The target is a TorD/DmsD family molecular chaperone from Providencia.

Target sequence: MRNDQSIITDTQLQLEPSETVVTLKLLYQLFFFEPNAILLKEVCSSGILLYWQEKLGNDCSVLENYLFDENVLDKLQADHLSLFVGIGMPLAPPWGSVYLDEENLLFRSSTYQWIAFLEEHKFRYILDEKQPQDHIGLMLSVLATLWQKIMDPNLKGEDKEYYKHATRIVLYEHLLTWEERFCQLVYQNTKTPVYRLAGEITHIVVNMLARELQVQRTMTKLFF

Starting minibinder sequence: SNMRVELEVSERRLPDGRVYVAIHISLRINGNHVIIVKRLIVKRFESVEVRVDGDDRIITIRVDDGRRIVDIRYRVHSSGDVEVLN

Modelled complex:
Amino acid sequence: MRNDQSIITDTQLQLEPSETVVTLKLLYQLFFFEPNAILLKEVCSSGILLYWQEKLGNDCSVLENYLFDENVLDKLQADHLSLFVGIGMPLAPPWGSVYLDEENLLFRSSTYQWIAFLEEHKFRYILDEKQPQDHIGLMLSVLATLWQKIMDPNLKGEDKEYYKHATRIVLYEHLLTWEERFCQLVYQNTKTPVYRLAGEITHIVVNMLARELQVQRTMTKLFF
Amino acid sequence: SNMRVELEVSERRLPDGRVYVAIHISLRINGNHVIIVKRLIVKRFESVEVRVDGDDRIITIRVDDGRRIVDIRYRVHSSGDVEVLN
Repeated sequence: MRNDQSIITDTQLQLEPSETVVTLKLLYQLFFFEPNAILLKEVCSSGILLYWQEKLGNDCSVLENYLFDENVLDKLQADHLSLFVGIGMPLAPPWGSVYLDEENLLFRSSTYQWIAFLEEHKFRYILDEKQPQDHIGLMLSVLATLWQKIMDPNLKGEDKEYYKHATRIVLYEHLLTWEERFCQLVYQNTKTPVYRLAGEITHIVVNMLARELQVQRTMTKLFF
Repeated sequence: SNMRVELEVSERRLPDGRVYVAIHISLRINGNHVIIVKRLIVKRFESVEVRVDGDDRIITIRVDDGRRIVDIRYRVHSSGDVEVLN
């Protein structure tokens, strides 16, 4: 059995609060939307992916050269399609119920538990028809929103603890259950260094948040 | 009450001259986090406007669909409920 520590080995990395929120928002964009020229420009101008390459001890020149390739957008769009959209089953299905349901179907009990969490915490999504709300990108967007509130210096006391508690629920009940397997599939099946890095960063950041909030990952039976 | 609106619009010109537009609107109203994601293929993206209507917000996405200017509108109620307008 191959050692899967290549994604996990940098769990001791730390981020500034603003870097964490920006990273989560970028991952949301990379997973949830088809890549486009505006996203590529933001990736390049923000430097956040090159920042992560450096923190992981990797050669930044490979990613840099890749991002300026004239065909980069087409390659990212093809990779996004095969990984997360597909005709039939994507290579790294981005919905929690695919991993947690015995039949690998959408809109199962875990999906409705997540929707209940969203409703309780006043998250209202207006999405195109048939998009399940337990998409990894949407969960990362929720984490970005919650973390931004936790790090707001003007938020104190019970209000701050409310958001910490909500974040613990997202991590413990809804995301840590399947996120590692999702990130492994992204890492294993991606054809681009961008999505390889996105998978690595997602796992590292989610575990960092769990560590910060003292949330333990529990073993969950997966069906995908 | 204070309303914070975050708007992200991305556009991509397709080979046939049309525009793929992805619109992400995030607003907070009375403790609700309302997120609207709309994806369109149109001749031209014109604008997104947010108008105050009492305690509610009217969001208007204006596009040129190749035949006429079309408004896609939402009413975001102060409760956080969202109504699609025609």

All structures and binding effects described here are model predictions, and none has been measured.

## Variant 1: Gly31 to Ala

Binder Gly31 lies in a loop and grazes target Lys122. Our model suggests that changing it to Ala hinders recognition of the target. No reliable pose emerges. The loop may need glycine's backbone freedom or lack room for a methyl group.

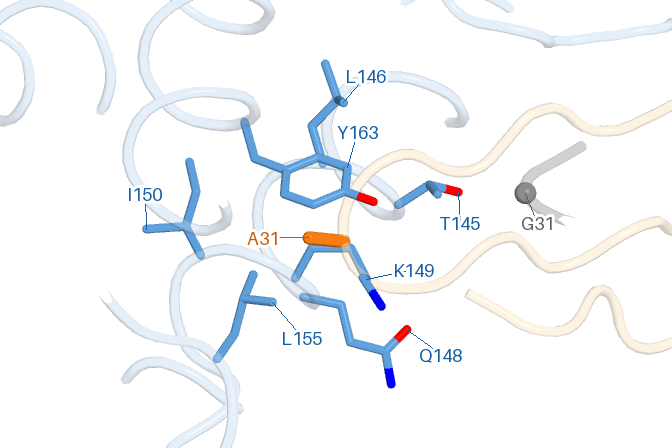
Gly31 to Ala, overlaid on the baseline pose near target Thr145, Lys149 and Ile150, with the old side chain gray, the new one orange and target residues blue. In every panel, a dashed line is a polar contact in that particular model; some don't hold up in repeat predictions, and the text doesn't count them.

## Variant 2: Val9 to Tyr

Binder Val9, on strand 1, only brushes target Ile38. With Tyr here, the predicted binding outlook is neutral, and the baseline stands. The contact stays marginal, so the ring probably finds little to bury against. Elsewhere, binder Arg39 gains packing against target Phe32.

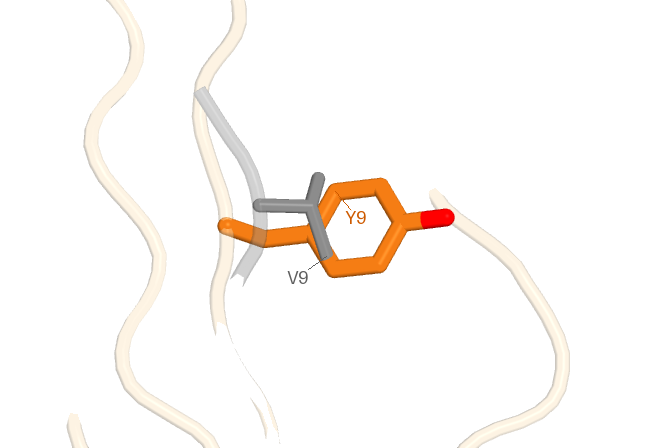
Val9 to Tyr, with no target residue close enough to be drawn.

## Variant 3: Ile35 to Gln

On strand 3, binder Ile35 forms backbone hydrogen bonds with target Arg124 and Ile126 and rests against target Tyr125. Ile35 to Gln is a probable impairment of predicted binding. The binder cannot be placed with confidence; a polar amide may suit this aromatic neighbor poorly.

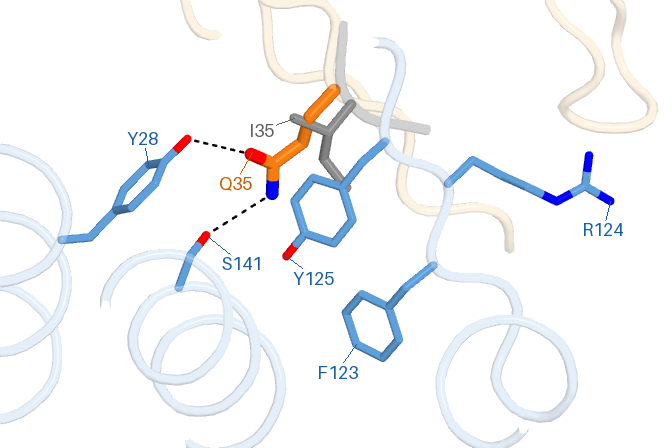
Ile35 to Gln, with target Tyr28, Phe123, Arg124, Tyr125 and Ser141.

## Variant 4: Ile35 to Ala

The same Ile35, which pairs with the target strand and contacts target Tyr125, becomes Ala. This edit is expected to leave affinity roughly intact, although the pose is uncertain and the baseline is kept. Tentatively, staying nonpolar matters more here than size.

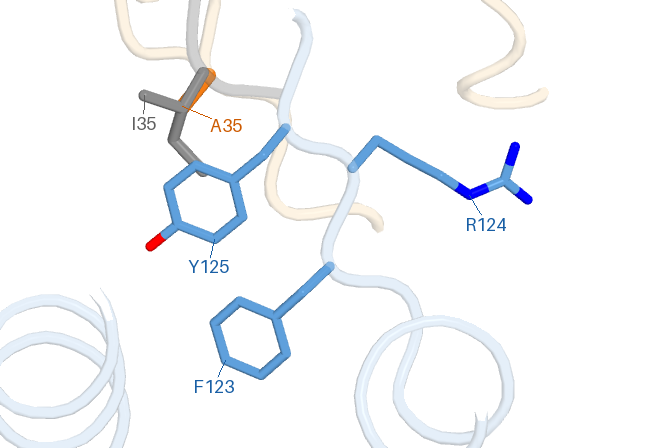
Ile35 to Ala, with target Phe123, Arg124 and Tyr125.

## Variant 5: Gly80 to Trp

Binder Gly80, on strand 6, makes glancing contact with target Arg124. On the predictions, we would call Gly80 to Trp a loss for binding. No dependable pose results. The indole may crowd the site, where neighboring binder Asp81 forms a salt bridge with that arginine.

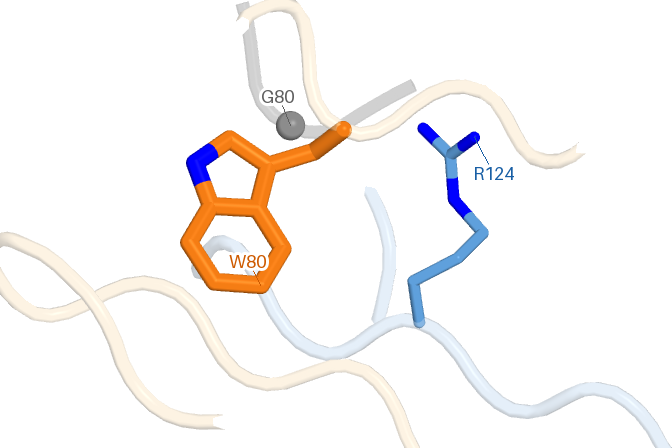
Gly80 to Trp, with target Arg124.

## Variant 6: Lys38 to Ile

Binder Lys38, on strand 3, lightly contacts target Asp128. Modeling suggests that, with Ile in its place, the binder loses affinity. The pose is unresolved. Even loose contact between opposite charges may provide an attraction that a hydrocarbon side chain cannot.

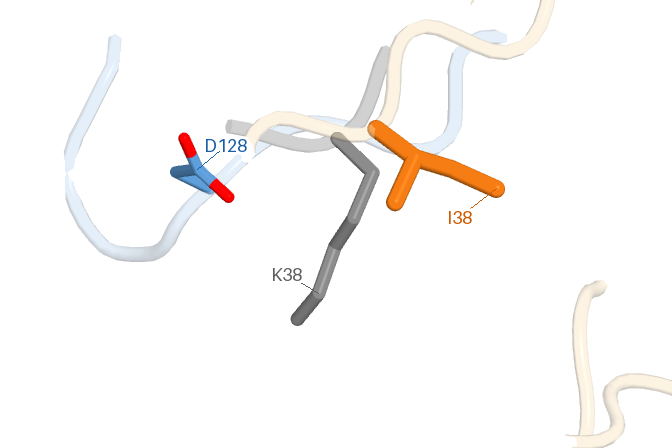
Lys38 to Ile, overlaid on the baseline pose beside target Asp128.

## Variant 7: Ile35 to Asp

Binder Ile35, lying against target Tyr125 within the paired strands, becomes Asp. Our model suggests that this hinders recognition, and it offers no trustworthy pose. Aspartate is costly to bury and a poor strand former. Together, the Gln, Ala and Asp results suggest that this position tolerates shrinkage better than polarity.

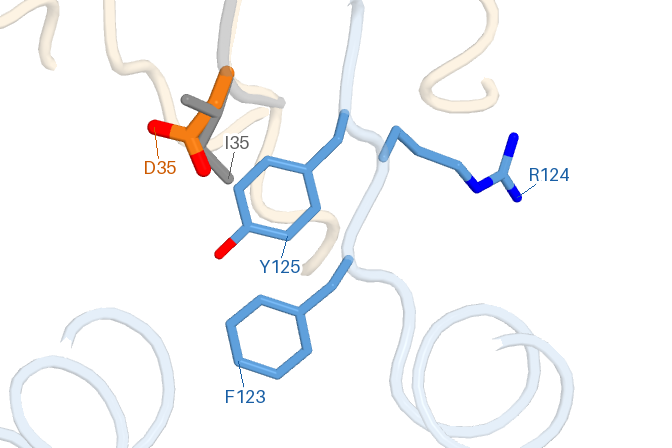
Ile35 to Asp, overlaid on the baseline pose with target Phe123, Arg124 and Tyr125.

## Variant 8: Ile36 to Trp

Binder Ile36, on strand 3, sits against target Ile126. With Trp here, the predicted binding outlook is negative. The placement is uncertain, but the large, rigid ring may fit poorly where a branched aliphatic side chain meets another.

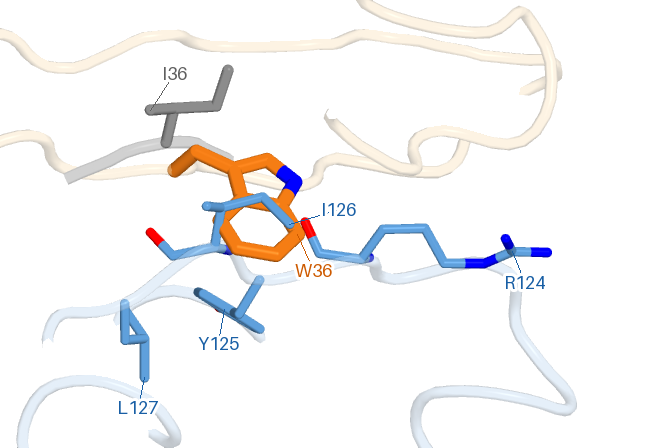
Ile36 to Trp, overlaid on the baseline pose with target Arg124, Tyr125, Ile126 and Leu127.

## Variant 9: Asn32 to Arg

Binder Asn32, at the start of strand 3, leans on target Lys122. Asn32 to Arg is a probable setback for predicted binding. No reliable pose is found. Repulsion from target Lys122 and Arg124 is conceivable, as is a poor fit for the longer side chain.

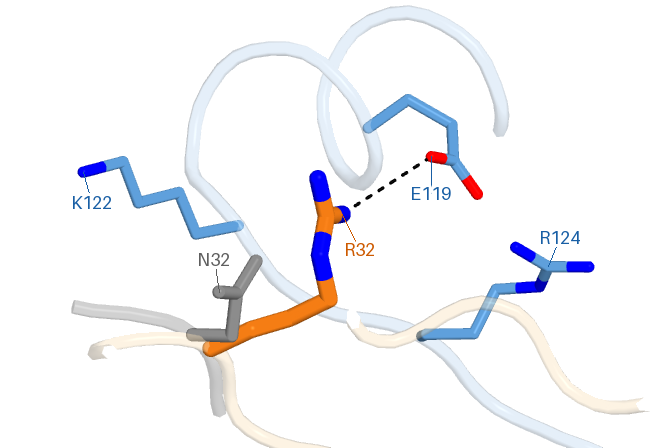
Asn32 to Arg, with target Glu119, Lys122 and Arg124.

## Variant 10: Asn32 to Glu

Binder Asn32, in contact with target Lys122, now becomes Glu. This edit is expected to lower affinity, and the pose is again doubtful. Since both charges fare worse, simple repulsion cannot explain the position. The short, neutral asparagine may instead support the backbone shape where the loop enters the strand.

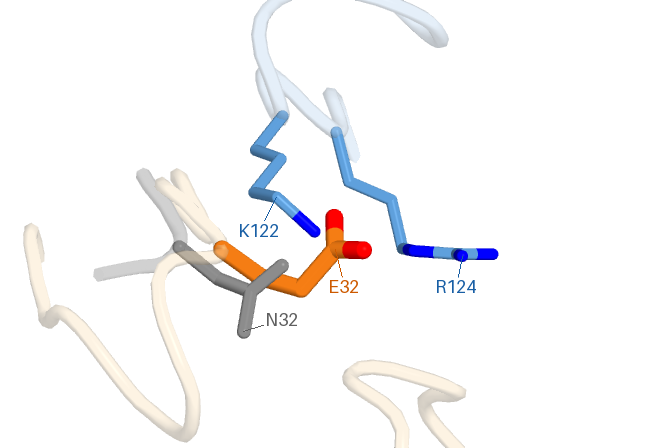
Asn32 to Glu, with target Lys122 and Arg124.

## Variant 11: His33 to Gln

Binder His33, on strand 3, forms backbone hydrogen bonds with target Lys122 and Arg124, and its ring meets target Phe123. We would call His33 to Gln a predicted loss for binding. The model settles on no clear pose. Glutamine could make the same backbone bonds, so the missing ring contact is a plausible cause.

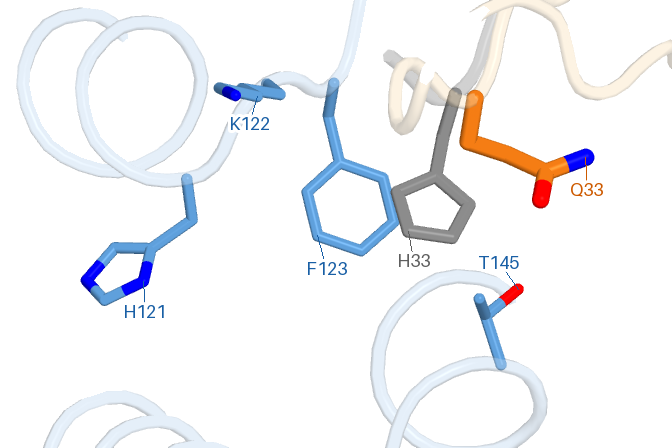
His33 to Gln, with target His121, Lys122, Phe123 and Thr145.

## Variant 12: Gly80 to Gln

Binder Gly80, at the edge of contact with target Arg124, becomes Gln. Modeling suggests that the binder loses affinity, with no dependable pose. As both Trp and the slimmer Gln fare worse, this position may need glycine's small size or flexibility.

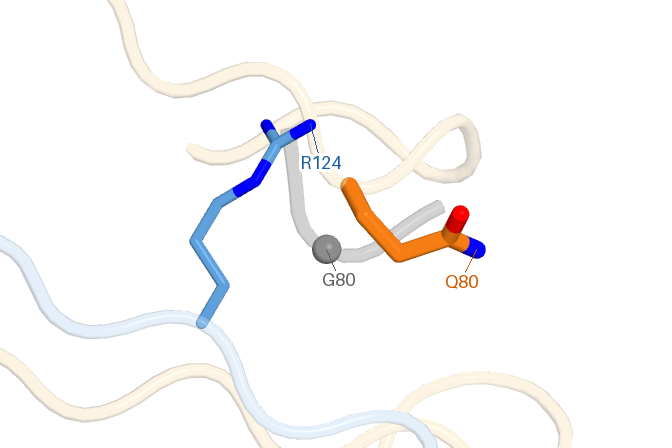
Gly80 to Gln, with target Arg124.

## Variant 13: Val34 to Glu

Binder Val34, on strand 3, rests against target Arg124. Our model suggests that Val34 to Glu hinders recognition. The pose is unreliable. Valine favors strands and can cover the arginine's aliphatic stem, which may be worth more than a possible salt bridge.

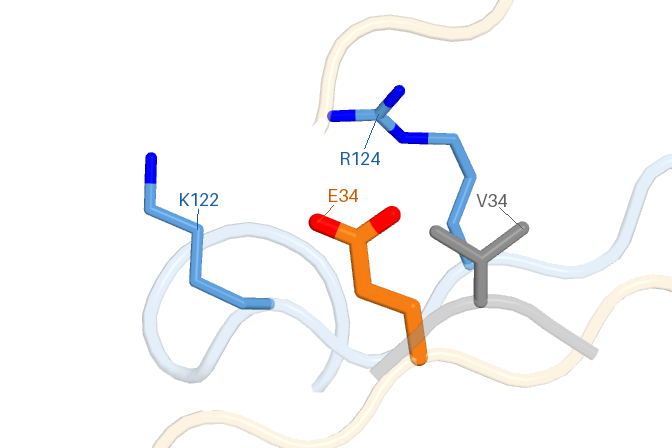
Val34 to Glu, with target Lys122 and Arg124.

## Variant 14: His24 to Glu

Binder His24, on strand 2, both touches and hydrogen-bonds to target Tyr28. With Glu here, the predicted binding outlook is positive, and this variant becomes the baseline. Glu24 keeps both interactions and also lies against target Phe33. Its carboxylate is a good acceptor for a tyrosine hydroxyl, and its flexible stem may let the surfaces settle closer. Elsewhere, binder Lys38 forms a salt bridge with target Asp128, while binder Ser10 and Arg39 gain packing against target Asn36 and Phe32, respectively.

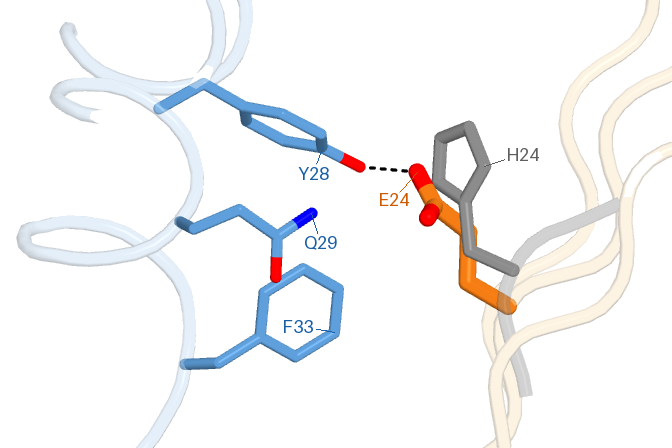
His24 to Glu, with target Tyr28, Gln29 and Phe33.

## Variant 15: Arg12 to Gln

In the Glu24 baseline, binder Arg12 on strand 1 forms a salt bridge with target Glu34. Arg12 to Gln is a probable impairment of predicted binding. Gln12 merely grazes target Ala37, and the pose shifts. Binder Ser10, Glu24 and Val37 lose their packing against target Asn36, Phe33 and Phe32, respectively. Binder Glu6 gains a salt bridge with target Lys25, but binder Arg28 approaches the like-charged target Lys149. The original bridge probably helps hold the sheet in position.

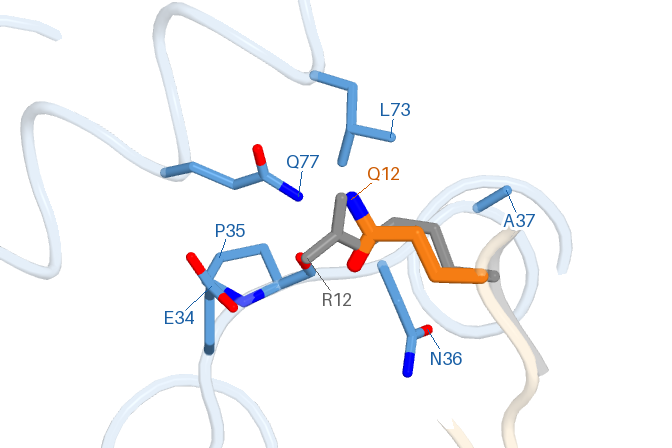
Arg12 to Gln, with the earlier binder overlaid on the new pose near target Glu34, Asn36 and Ala37.

## Variant 16: Ala22 to Gln

Binder Ala22, on strand 2, has no consistent contact with the target. Ala22 to Gln is expected to raise affinity substantially, and it joins Glu24 in the baseline. Gln22 lies against target Phe33 and Glu34 and hydrogen-bonds to the Glu34 backbone. It appears to span a gap that alanine leaves open, bringing an amide to a polar partner. Binder Tyr20 also gains contact with target Glu34, although binder Arg28 comes near the like-charged target Lys149.

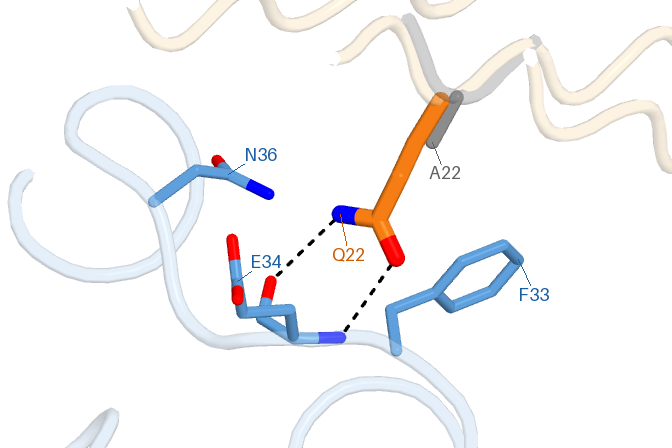
Ala22 to Gln, with target Phe33, Glu34 and Asn36.

## Variant 17: Arg39 to Met

Binder Arg39, on strand 3, lies against target Phe32 and hydrogen-bonds to its backbone. We would call Arg39 to Met neutral for predicted binding, so the baseline retains Arg. Met39 instead contacts target Phe33 and forms a backbone hydrogen bond with target Asp128. The new interactions seem to offset those lost.

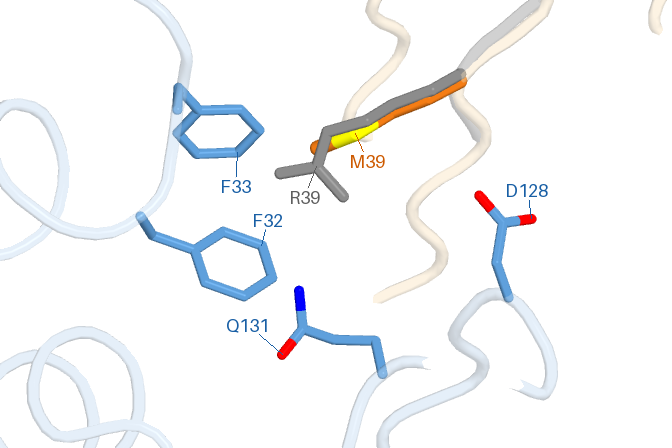
Arg39 to Met, with target Phe32, Phe33, Asp128 and Gln131.

## Final design and target preferences

The best design carries His24 to Glu and Ala22 to Gln. It is predicted to bind far better than the starting design, with a confidently modeled interface.

Final sequence: SNMRVELEVSERRLPDGRVYVQIEISLRINGNHVIIVKRLIVKRFESVEVRVDGDDRIITIRVDDGRRIVDIRYRVHSSGDVEVLN

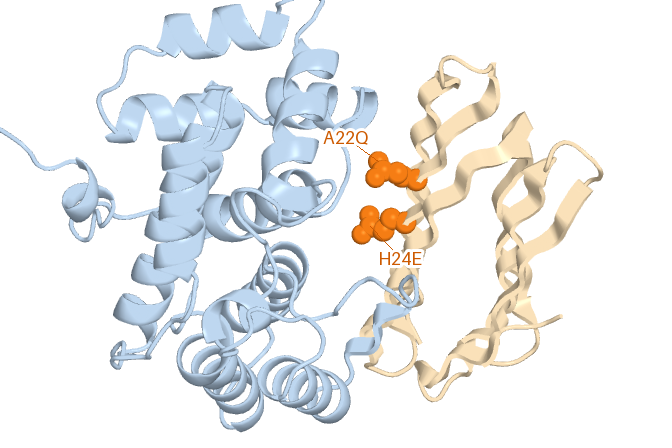
The final complex, with the target pale blue, the binder pale orange and the side chains that differ from the start shown as orange spheres.

The predictions favor an interface built on backbone pairing of binder His33, Ile35 and Val37 with target residues 122 to 126. Along this binder strand, they favor a ring at 33 against target Phe123, a nonpolar residue at 35 against target Tyr125, and branched aliphatic residues at 34 and 36 against target Arg124 and Ile126. Binder Val37 adds packing against target Phe32, Phe33 and Leu127, and binder Val82 against target Ile126, though neither was varied.

On binder strand 2, the predictions favor polar side chains long enough to both pack and hydrogen-bond. Gln22, the largest gain, reaches target Phe33 and Glu34, while Glu24 contacts target Phe33 and bonds to target Tyr28 and, in the final model, Gln29. Salt bridges link binder Arg12, Lys38 and Asp81 to target Glu34, Asp128 and Arg124, respectively. Binder position 9 accepts Val or Tyr, and 39 accepts Arg or Met.

The predictions argue against replacing binder Gly31 or Gly80, adding charge at 32 or 34, placing polar groups at 35 or a bulky ring at 36, and removing the positive charge at 12 or 38. Most of these variants lack a reliable pose, so the explanations remain tentative. Like charges persist between binder Glu8 and target Glu42 and between binder Arg28 and target Lys149; whether relieving them would help is untested.